Target, an insect hemolin sequence that may represent a single domain: MQPPRFNMQPSSLNSIVREGTSKILQCSAVGIPQPMYRWLKNGVPLSEYSTDIFYKIHNTQRQDAGAYQCIAKNDVGAIFSEKNNNVT

Starting antibody Fv: VH: EVQLEESGPELVRPGTSVKISCKASGYTSTGAYTGWVKQRPGHGFEWIGDIIPKYDYATNNEKFRGKAILTADTSSSTAYMQLSSLTSEDSAVYFCARTRLGDRVFYYWGQGTSVTVSS VL: DIVLTQAAFSNPVTLGASASISCRSSKSLVYSSGEINLYWYLQKPGQSPQLLIYQASNLYSGAPDRFSGSGSGTDFTLRISRVEAEDVGVYYCAQTIDEPSTFGGGTKLEIK

A model of the two together, with the target as the first chain:
């Protein structure tokens, strides 16, 4: 068994998103067993754990602004992405 | 395994537009990125932007905002880049490149498309 | 933007000797979780770039095992053992930790 290691984290740059458009965040990790992913906004969970590497923000609004982060977890461990992907 | 074929060379006039295609064959994931890169002598490589064909979702280098529009057609496994308002600064070789699902590493590259903008 | 600095030319080497190519980043390319976001590409004359090394030190399966990568933080090195004529070209480092992704200026391998 192997703990998760990131292949890809969300972009570290602040994202400027036009209101009403979509934003897609992505993170990916390797591990044995295969990791599952959960997304946080300002430290608060937005989702349950899922195998889906994508997080889509539909029809973005001002309340969607914040620092987004993903967690990759399997039976052996969990890792957090850096809090750098702001939606504005 | 994966092959990327770009459209052929373009000789165009200033102020016009050009659309470059990049067709993938072999196994590809629609959730992987297709990226576009500009190469000019003395300027090295510049990342233009990426597209996720599954969502028709593009992210551009701010330097190329308004210059390059990225689109994709998953039914034909083809990505496109349209360059507008061409100037001599746009004369370059343009590469498409493809990642694997879940990373941003360019494993597969097209042969390059030469664009020459001349008066 | 993250600037990746490479010398334009390597120190000239004879066929069969070892060569080193350096890449220096203006910002750390390492996530706090330890993953390194530095990649090496080779562009042979008249060809498209090809991947050699991913995540600083992992040899891509399509690349000759004469190539190796090392480094962390801001300083990285690509090494070529037993340089062959087919290794001629321009070597680029690239990063994906921040947008925009950027490339080094490239280092041309010179053979005596």
């Amino acid at each position: 068994m192997q703990p998760p290691r990131f292949n890809m984290q969300p972009s570290s740059l602040n994202s400027i998103v036009r209101e009403g458009t979509s934003k897609i965040l992505q993170c990916s990790a390797v591990g044995i067993p295969q990791p599952m992913y959960r997304w946080l906004k300002n430290g608060v969970p937005l989702s349950e754990y899922s195998t889906d590497i994508f997080y889509k923000i539909h029809n973005t609004q001002r309340q969607d602004a914040g620092a987004y982060q993903c967690i990759a977890k399997n039976d052996v461990g969990a890792i957090f992405s850096e809090k750098n992907n702001n939606v504005t | 395994e994966v092959q990327l074929e770009e459209s052929g060379p373009e000789l165009v006039r200033p102020g016009t537009s050009v659309k470059i295609s990049c067709k993938a064959s072999g196994y590809t994931s629609t959730g992987a990125y297709t990226g576009w890169v500009k190469q000019r002598p003395g300027h090295g490589f510049e990342w233009i932007g990426d597209i996720i064909p599954k969502y028709d979702y593009a992210t551009n280098n701010e330097k190329f905002r308004g210059k390059a529009i990225l689109t994709a057609d998953t039914s034909s496994s083809t990505a496109y880049m349209q360059l507008s308002s061409l100037t001599s600064e746009d004369s370059a070789v343009y590469f498409c490149a493809r990642t694997r699902l879940g990373d941003r590493v360019f494993y597969y590259w097209g042969q390059g498309t030469s664009v020459t903008v001349s008066s | 933007d993250i600037v990746l600095t490479q010398a334009a030319f390597s120190n000239p080497v004879t066929l069969g000797a070892s060569a080193s190519i350096s890449c220096r980043s203006s910002k750390s390319l390492v996530y706090s979780s330890g993953e390194i976001n530095l990649y090496w590409y080779l562009q042979k004359p008249g060809q498209s770039p090809q991947l050699l090394i991913y995540q600083a030190s992992n040899l891509y399966s399509g690349a000759p095992d004469r190539f190796s990568g090392s480094g962390s933080g801001t300083d990285f090195t690509l090494r070529i053992s037993r340089v062959e004529a087919e290794d001629v070209g321009v070597y680029y480092c690239a990063q994906t930790i921040d947008e925009p992704s950027t490339f080094g200026g490239g280092t041309k391998l010179e053979i005596k």

Residues are numbered sequentially along each chain, not by an antibody scheme. All structures and outcomes come from computational prediction, and no binding has been measured.

The site spans several target strands and adjoining loops. Heavy-chain Y55, Y57 and L101 cover a largely hydrophobic patch formed by target K23, I24, I53 and F54, while heavy-chain Y33, G102 and R104 meet target M8, Q26 and S28. In CDR-L1, light-chain Y31, S32, S33 and E35 engage a more polar surface comprising target R5, F6, Q9 and E82.

In trial 1, light-chain Q55→G is predicted to leave binding essentially unchanged and is not kept. This CDR-L2 glutamine only grazes target R5, F6 and N7, and glycine makes no lasting contact, suggesting that the side chain contributes little.

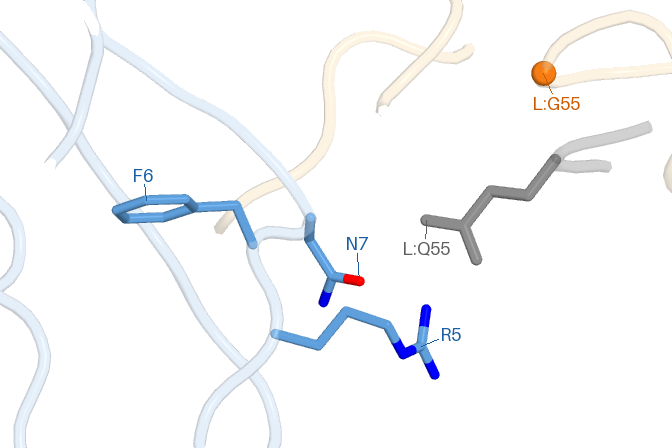
Light-chain Q55→G beside target R5, F6 and N7, with the old side chain in gray, the new residue in orange and the target in blue. In every panel, a dashed line is a polar contact in that particular model; a bond that most other predictions lack is treated as absent in the text.

Trial 2 pairs light-chain S32→D with light-chain P100→A and is expected to hurt. The serine backbone hydrogen-bonds to target E82, whereas the proline has no persistent partner. The variant cannot be placed reliably. Repulsion between aspartate and target E82 is plausible, but neither replacement is tested alone.

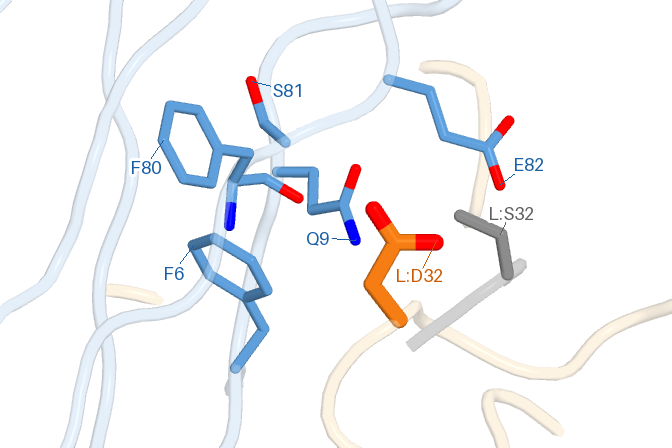
Light-chain S32→D, superimposed on the earlier pose, near target Q9, F80 and E82.

Heavy-chain D103→E, in trial 3, is predicted to boost binding and enters the running best. The CDR-H3 aspartate merely brushes target N7 and M8; glutamate packs against target N7, probably because its extra methylene gives the same charge more reach. Elsewhere, heavy-chain Y57 loses its hydrogen bond to target K23, and heavy-chain R65 approaches the like-charged target R18.

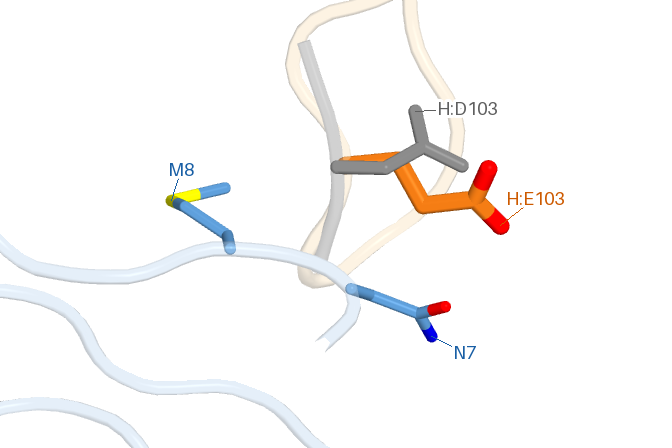
Heavy-chain D103→E beside target N7 and M8.

Trial 4 combines heavy-chain G31→Y with light-chain D98→P, and predicted binding diminishes sharply. Beforehand, the glycine skims target F54 and the aspartate rests against target L13; afterward, no dependable arrangement emerges. Added bulk in CDR-H1 or a constrained CDR-L3 backbone could be responsible.

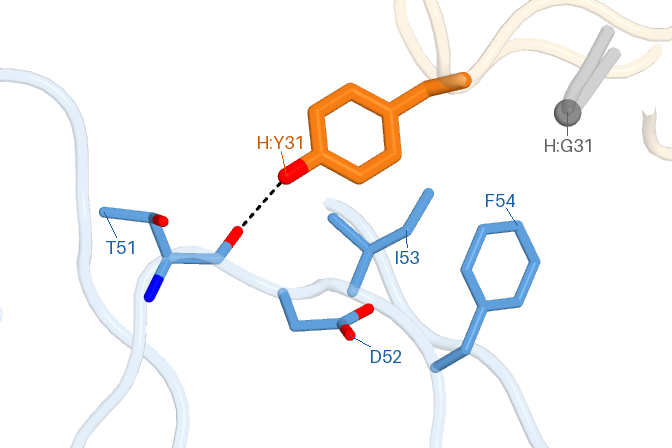
Heavy-chain G31→Y near target D52, I53 and F54.

For trial 5, light-chain S32→H and D98→V are together expected to make little difference, and the running best stands. Histidine preserves serine's hydrogen bonds and packing with target E82, and valine lies against target L13 as aspartate does. That second contact apparently needs no charge.

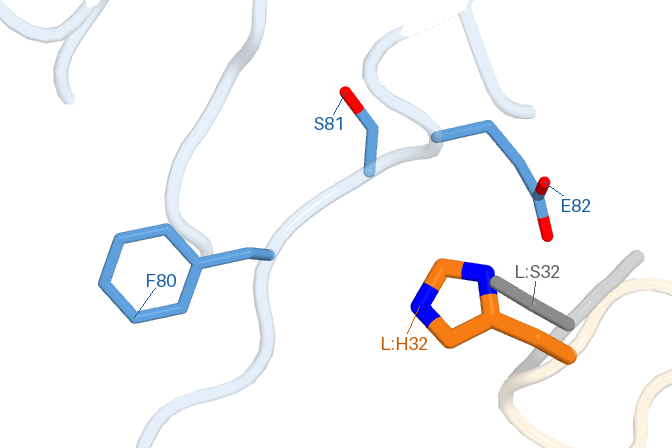
Light-chain S32→H beside target F80, S81 and E82.

Trial 6, heavy-chain G102→R, is expected to hurt severely. The backbone of this CDR-H3 glycine hydrogen-bonds to target S28, and the arginine variant has no reliable placement. So close an approach may leave no room for a side chain.

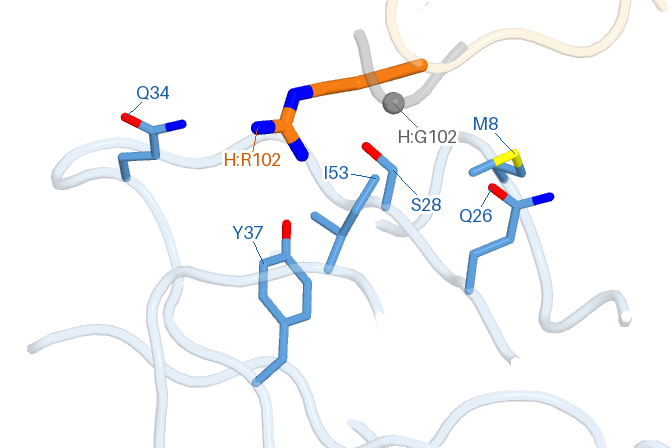
Heavy-chain G102→R near target M8, Q26 and S28.

With heavy-chain Y33→T, trial 7 is expected to help, and the replacement is carried forward. The CDR-H1 tyrosine packs against and hydrogen-bonds to target Q26, which threonine scarcely reaches. However, heavy-chain R104 gains a hydrogen bond to the backbone of target Q9. The smaller residue may let CDR-H3 settle more favorably, outweighing the local loss.

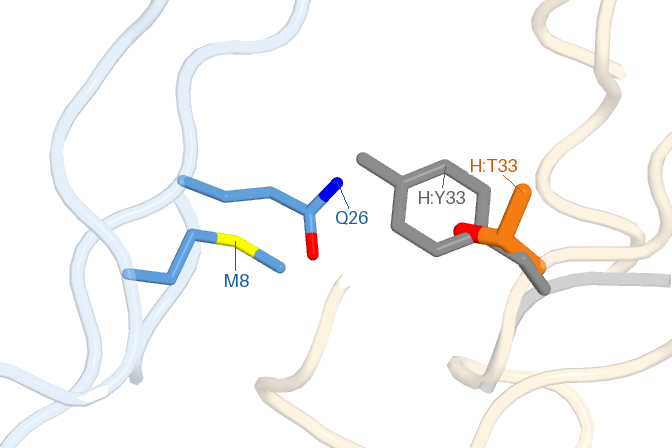
Heavy-chain Y33→T beside target M8 and Q26.

In trial 8, heavy-chain Y57→E is predicted to diminish binding. In the running best, this CDR-H2 tyrosine lies across target K23 and I24 and again hydrogen-bonds to the lysine. Glutamate retains contact with target I24 and forms a salt bridge with target K56, but loses target K23. The new ion pair seems a poor exchange for the ring's broad packing and its hydroxyl.

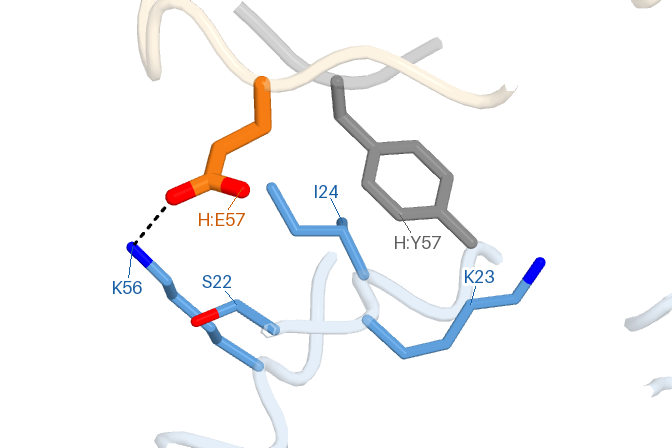
Heavy-chain Y57→E among target K23, I24 and K56.

Trial 9 introduces light-chain N37→S and P100→E, a pair predicted to boost binding, and both join the running best. Neither position contacts the target consistently before or after, so the effect is probably indirect, perhaps through the seating of CDR-L3. The backbone of light-chain I97 now hydrogen-bonds to target S11, and light-chain E99 bonds to that serine's backbone. Light-chain S32 trades one hydrogen bond with target E82 for packing.

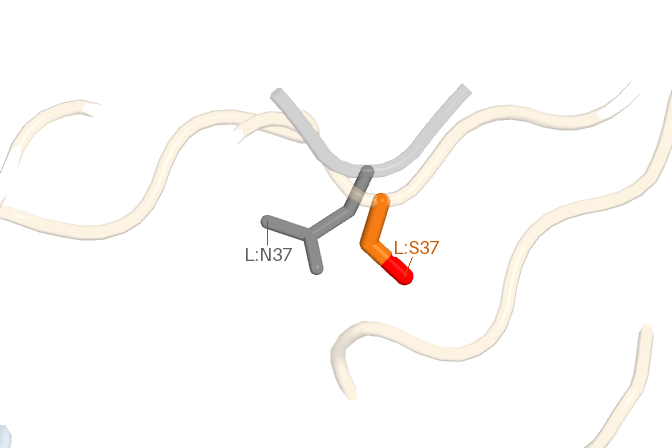
Light-chain N37→S, with no target residue near enough to be drawn.

Light-chain E35→S, in trial 10, is predicted to diminish binding greatly. Glutamate packs against target R5 and F6 and hydrogen-bonds to target Q9 and the F6 backbone. Serine keeps only the backbone bond, presumably being too short to span these partners. The contacts of heavy-chain E103 with target N7 and light-chain I97 with target S11 also lapse, although light-chain S32 regains its bond to target E82.

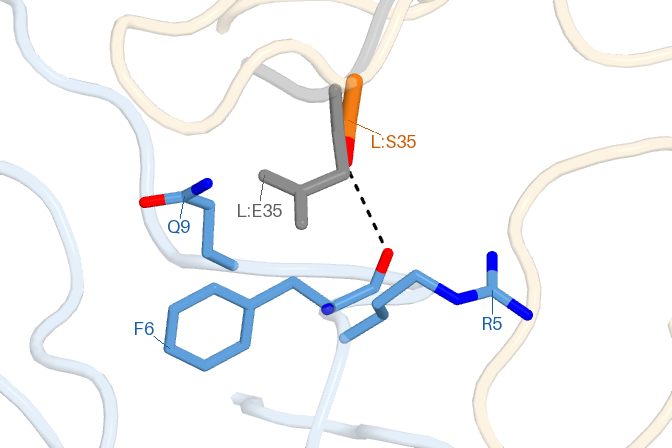
Light-chain E35→S beside target R5, F6 and Q9.

Trial 11 makes the heavy-chain replacements G31→I and R104→N, which together are expected to hurt. Isoleucine contacts target F54 more fully than glycine does. Asparagine still meets target M8 but lacks arginine's hydrogen bond to the target Q9 backbone, and light-chain E99 releases target S11. These losses may outweigh the added packing, though the two effects cannot be separated.

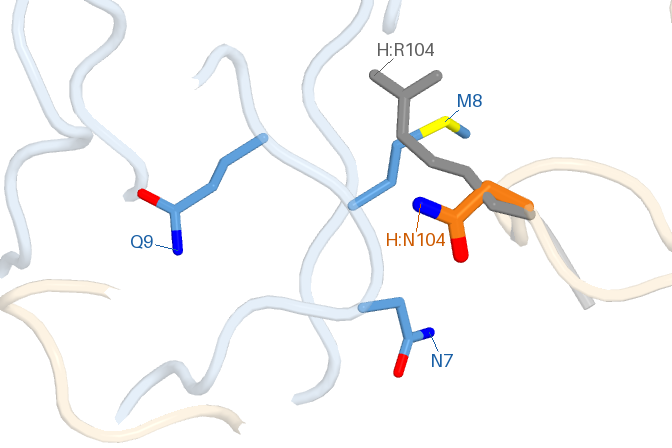
Heavy-chain R104→N beside target N7, M8 and Q9.

In trial 12, heavy-chain G102→L with light-chain E35→L is expected to hurt badly. No trustworthy complex is obtained. One leucine may crowd the backbone bond to target S28, while the other lacks the polar group needed for glutamate's hydrogen bonds to target F6 and Q9.

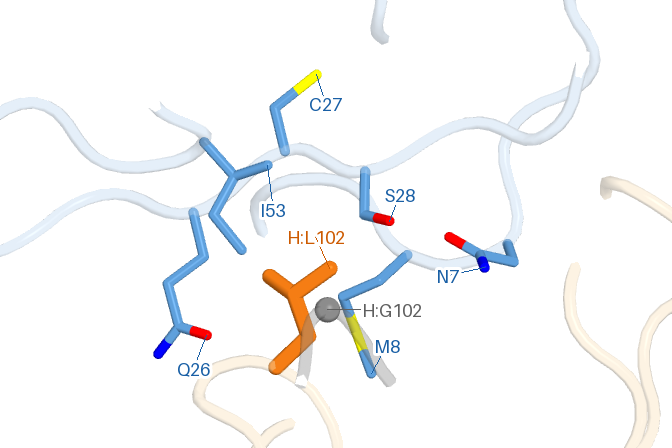
Heavy-chain G102→L near target M8, Q26 and S28.

Trial 13 applies heavy-chain G102→R to the updated running best, and predicted binding again diminishes steeply. Glycine still bonds to target S28, and the variant still cannot be positioned with confidence, suggesting that the intervening replacements have opened no room for arginine.

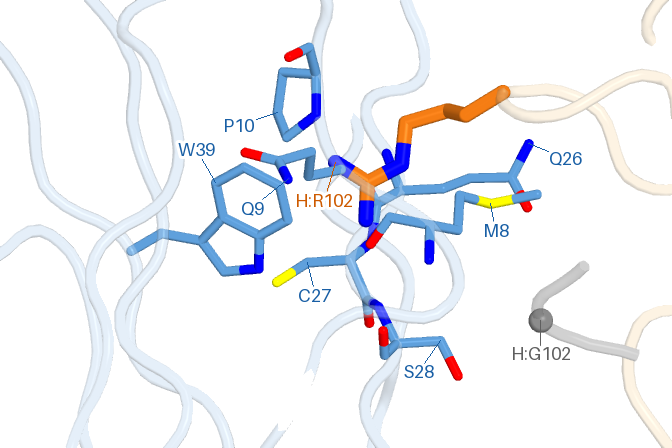
Heavy-chain G102→R, superimposed on the earlier pose, near target M8, Q26 and S28.

Heavy-chain Y57→R, in trial 14, is predicted to diminish binding drastically. Tyrosine covers target K23 and I24, whereas the arginine variant's geometry is uncertain. As with glutamate, loss of the ring is a likely cause, here perhaps compounded by positive charge near target K23 and K56.

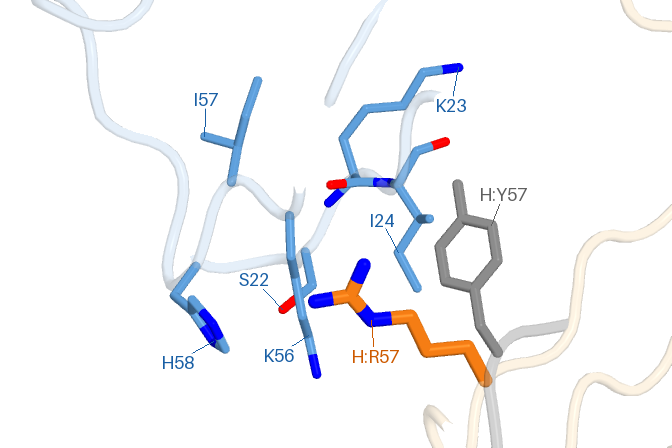
Heavy-chain Y57→R, superimposed on the earlier pose, near target K23, I24 and K56.

Trial 15, the reversion light-chain S37→N, is expected to hurt. Neither residue holds a contact with the target, but light-chain I97 loses its backbone bond to target S11 while light-chain D98 gains a hydrogen bond to target S12. Because light-chain E100 remains, this comparison shows a predicted contribution from the serine itself, plausibly through loop positioning.

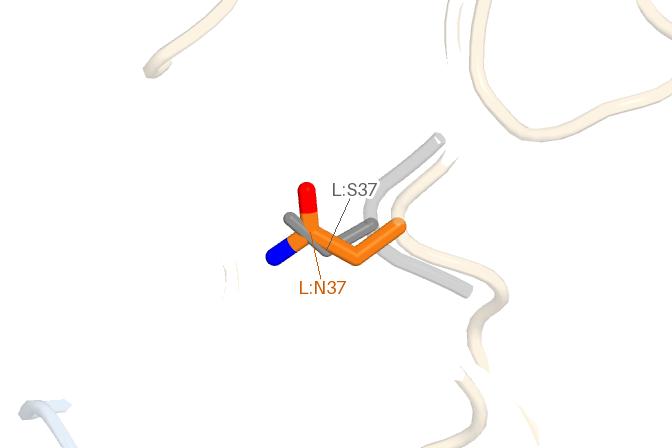
Light-chain S37→N, with no target residue within drawing range.

In trial 16, heavy-chain Y55→D and light-chain E35→S are predicted to diminish binding strongly. The tyrosine rests on target I24 and F54, and the glutamate spans target R5, F6 and Q9; the variant's contacts cannot be assigned. Aspartate should suit the hydrophobic patch poorly, but its share is unclear because the serine replacement is already very costly alone.

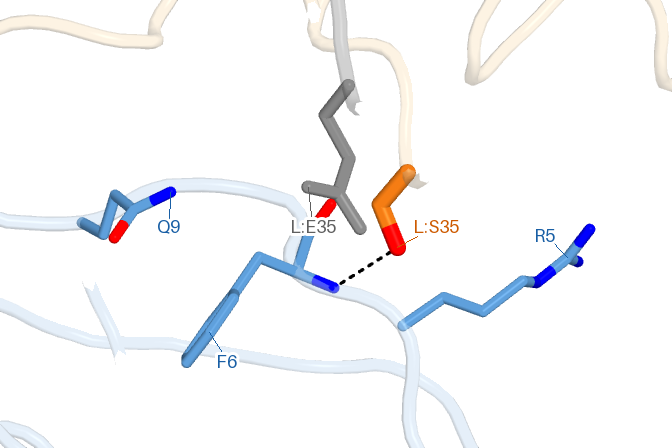
Light-chain E35→S near target R5, F6 and Q9.

Trial 17 joins heavy-chain G31→N and G102→D and is expected to hurt greatly. The first glycine lightly touches target F54, the second bonds to target S28, and the variant finds no convincing orientation. Crowding at heavy-chain position 102 would fit the other replacements there, although the asparagine may contribute.

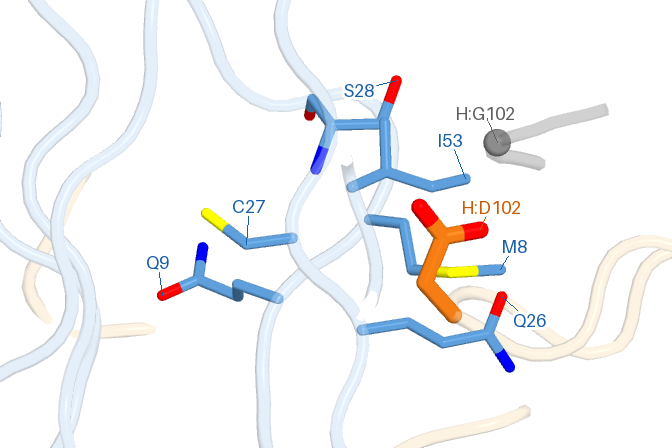
Heavy-chain G102→D, superimposed on the earlier pose, near target M8, Q26 and S28.

The overall best design carries heavy-chain Y33→T and D103→E with light-chain N37→S and P100→E. It is predicted to bind far better than the starting Fv, with moderate confidence in the modelled interface.

Final sequence: VH: EVQLEESGPELVRPGTSVKISCKASGYTSTGATTGWVKQRPGHGFEWIGDIIPKYDYATNNEKFRGKAILTADTSSSTAYMQLSSLTSEDSAVYFCARTRLGERVFYYWGQGTSVTVSS VL: DIVLTQAAFSNPVTLGASASISCRSSKSLVYSSGEISLYWYLQKPGQSPQLLIYQASNLYSGAPDRFSGSGSGTDFTLRISRVEAEDVGVYYCAQTIDEESTFGGGTKLEIK

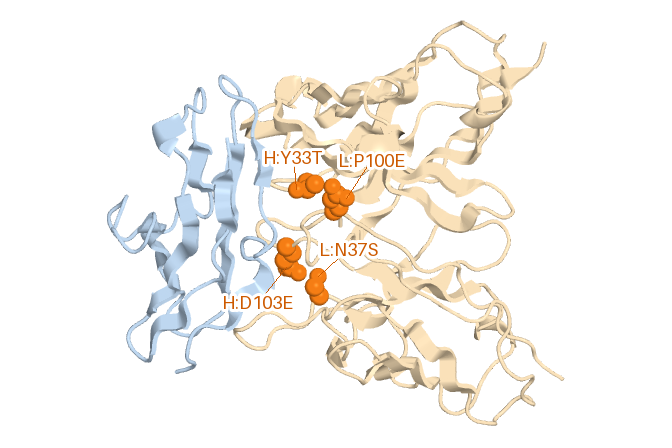
The final complex, with the target in pale blue, the binder in pale orange and side chains that differ from the start as orange spheres.

Against this target, the predictions favor aromatic and aliphatic cover for target K23, I24, I53 and F54, supplied by heavy-chain I52, Y55, Y57 and L101; of these, only Y57 is tested alone. In the heavy chain they also favor glycine at 102 for the backbone bond to target S28, glutamate at 103 to reach target N7, and threonine over tyrosine at 33. Heavy-chain R104 appears useful for reaching the target Q9 backbone.

In the light chain, the predictions favor a long hydrogen-bonding glutamate at 35 against target R5, F6 and Q9, and a small serine at 37, which accompanies fuller engagement of target S11 by CDR-L3. Light-chain positions 32 and 98 tolerate some variation, light-chain Q55 seems dispensable, and the separate value of light-chain E100 is unresolved. The changes to avoid are adding a side chain at heavy-chain 102, exchanging the ring at heavy-chain 57 for a charge of either sign, and shortening light-chain E35.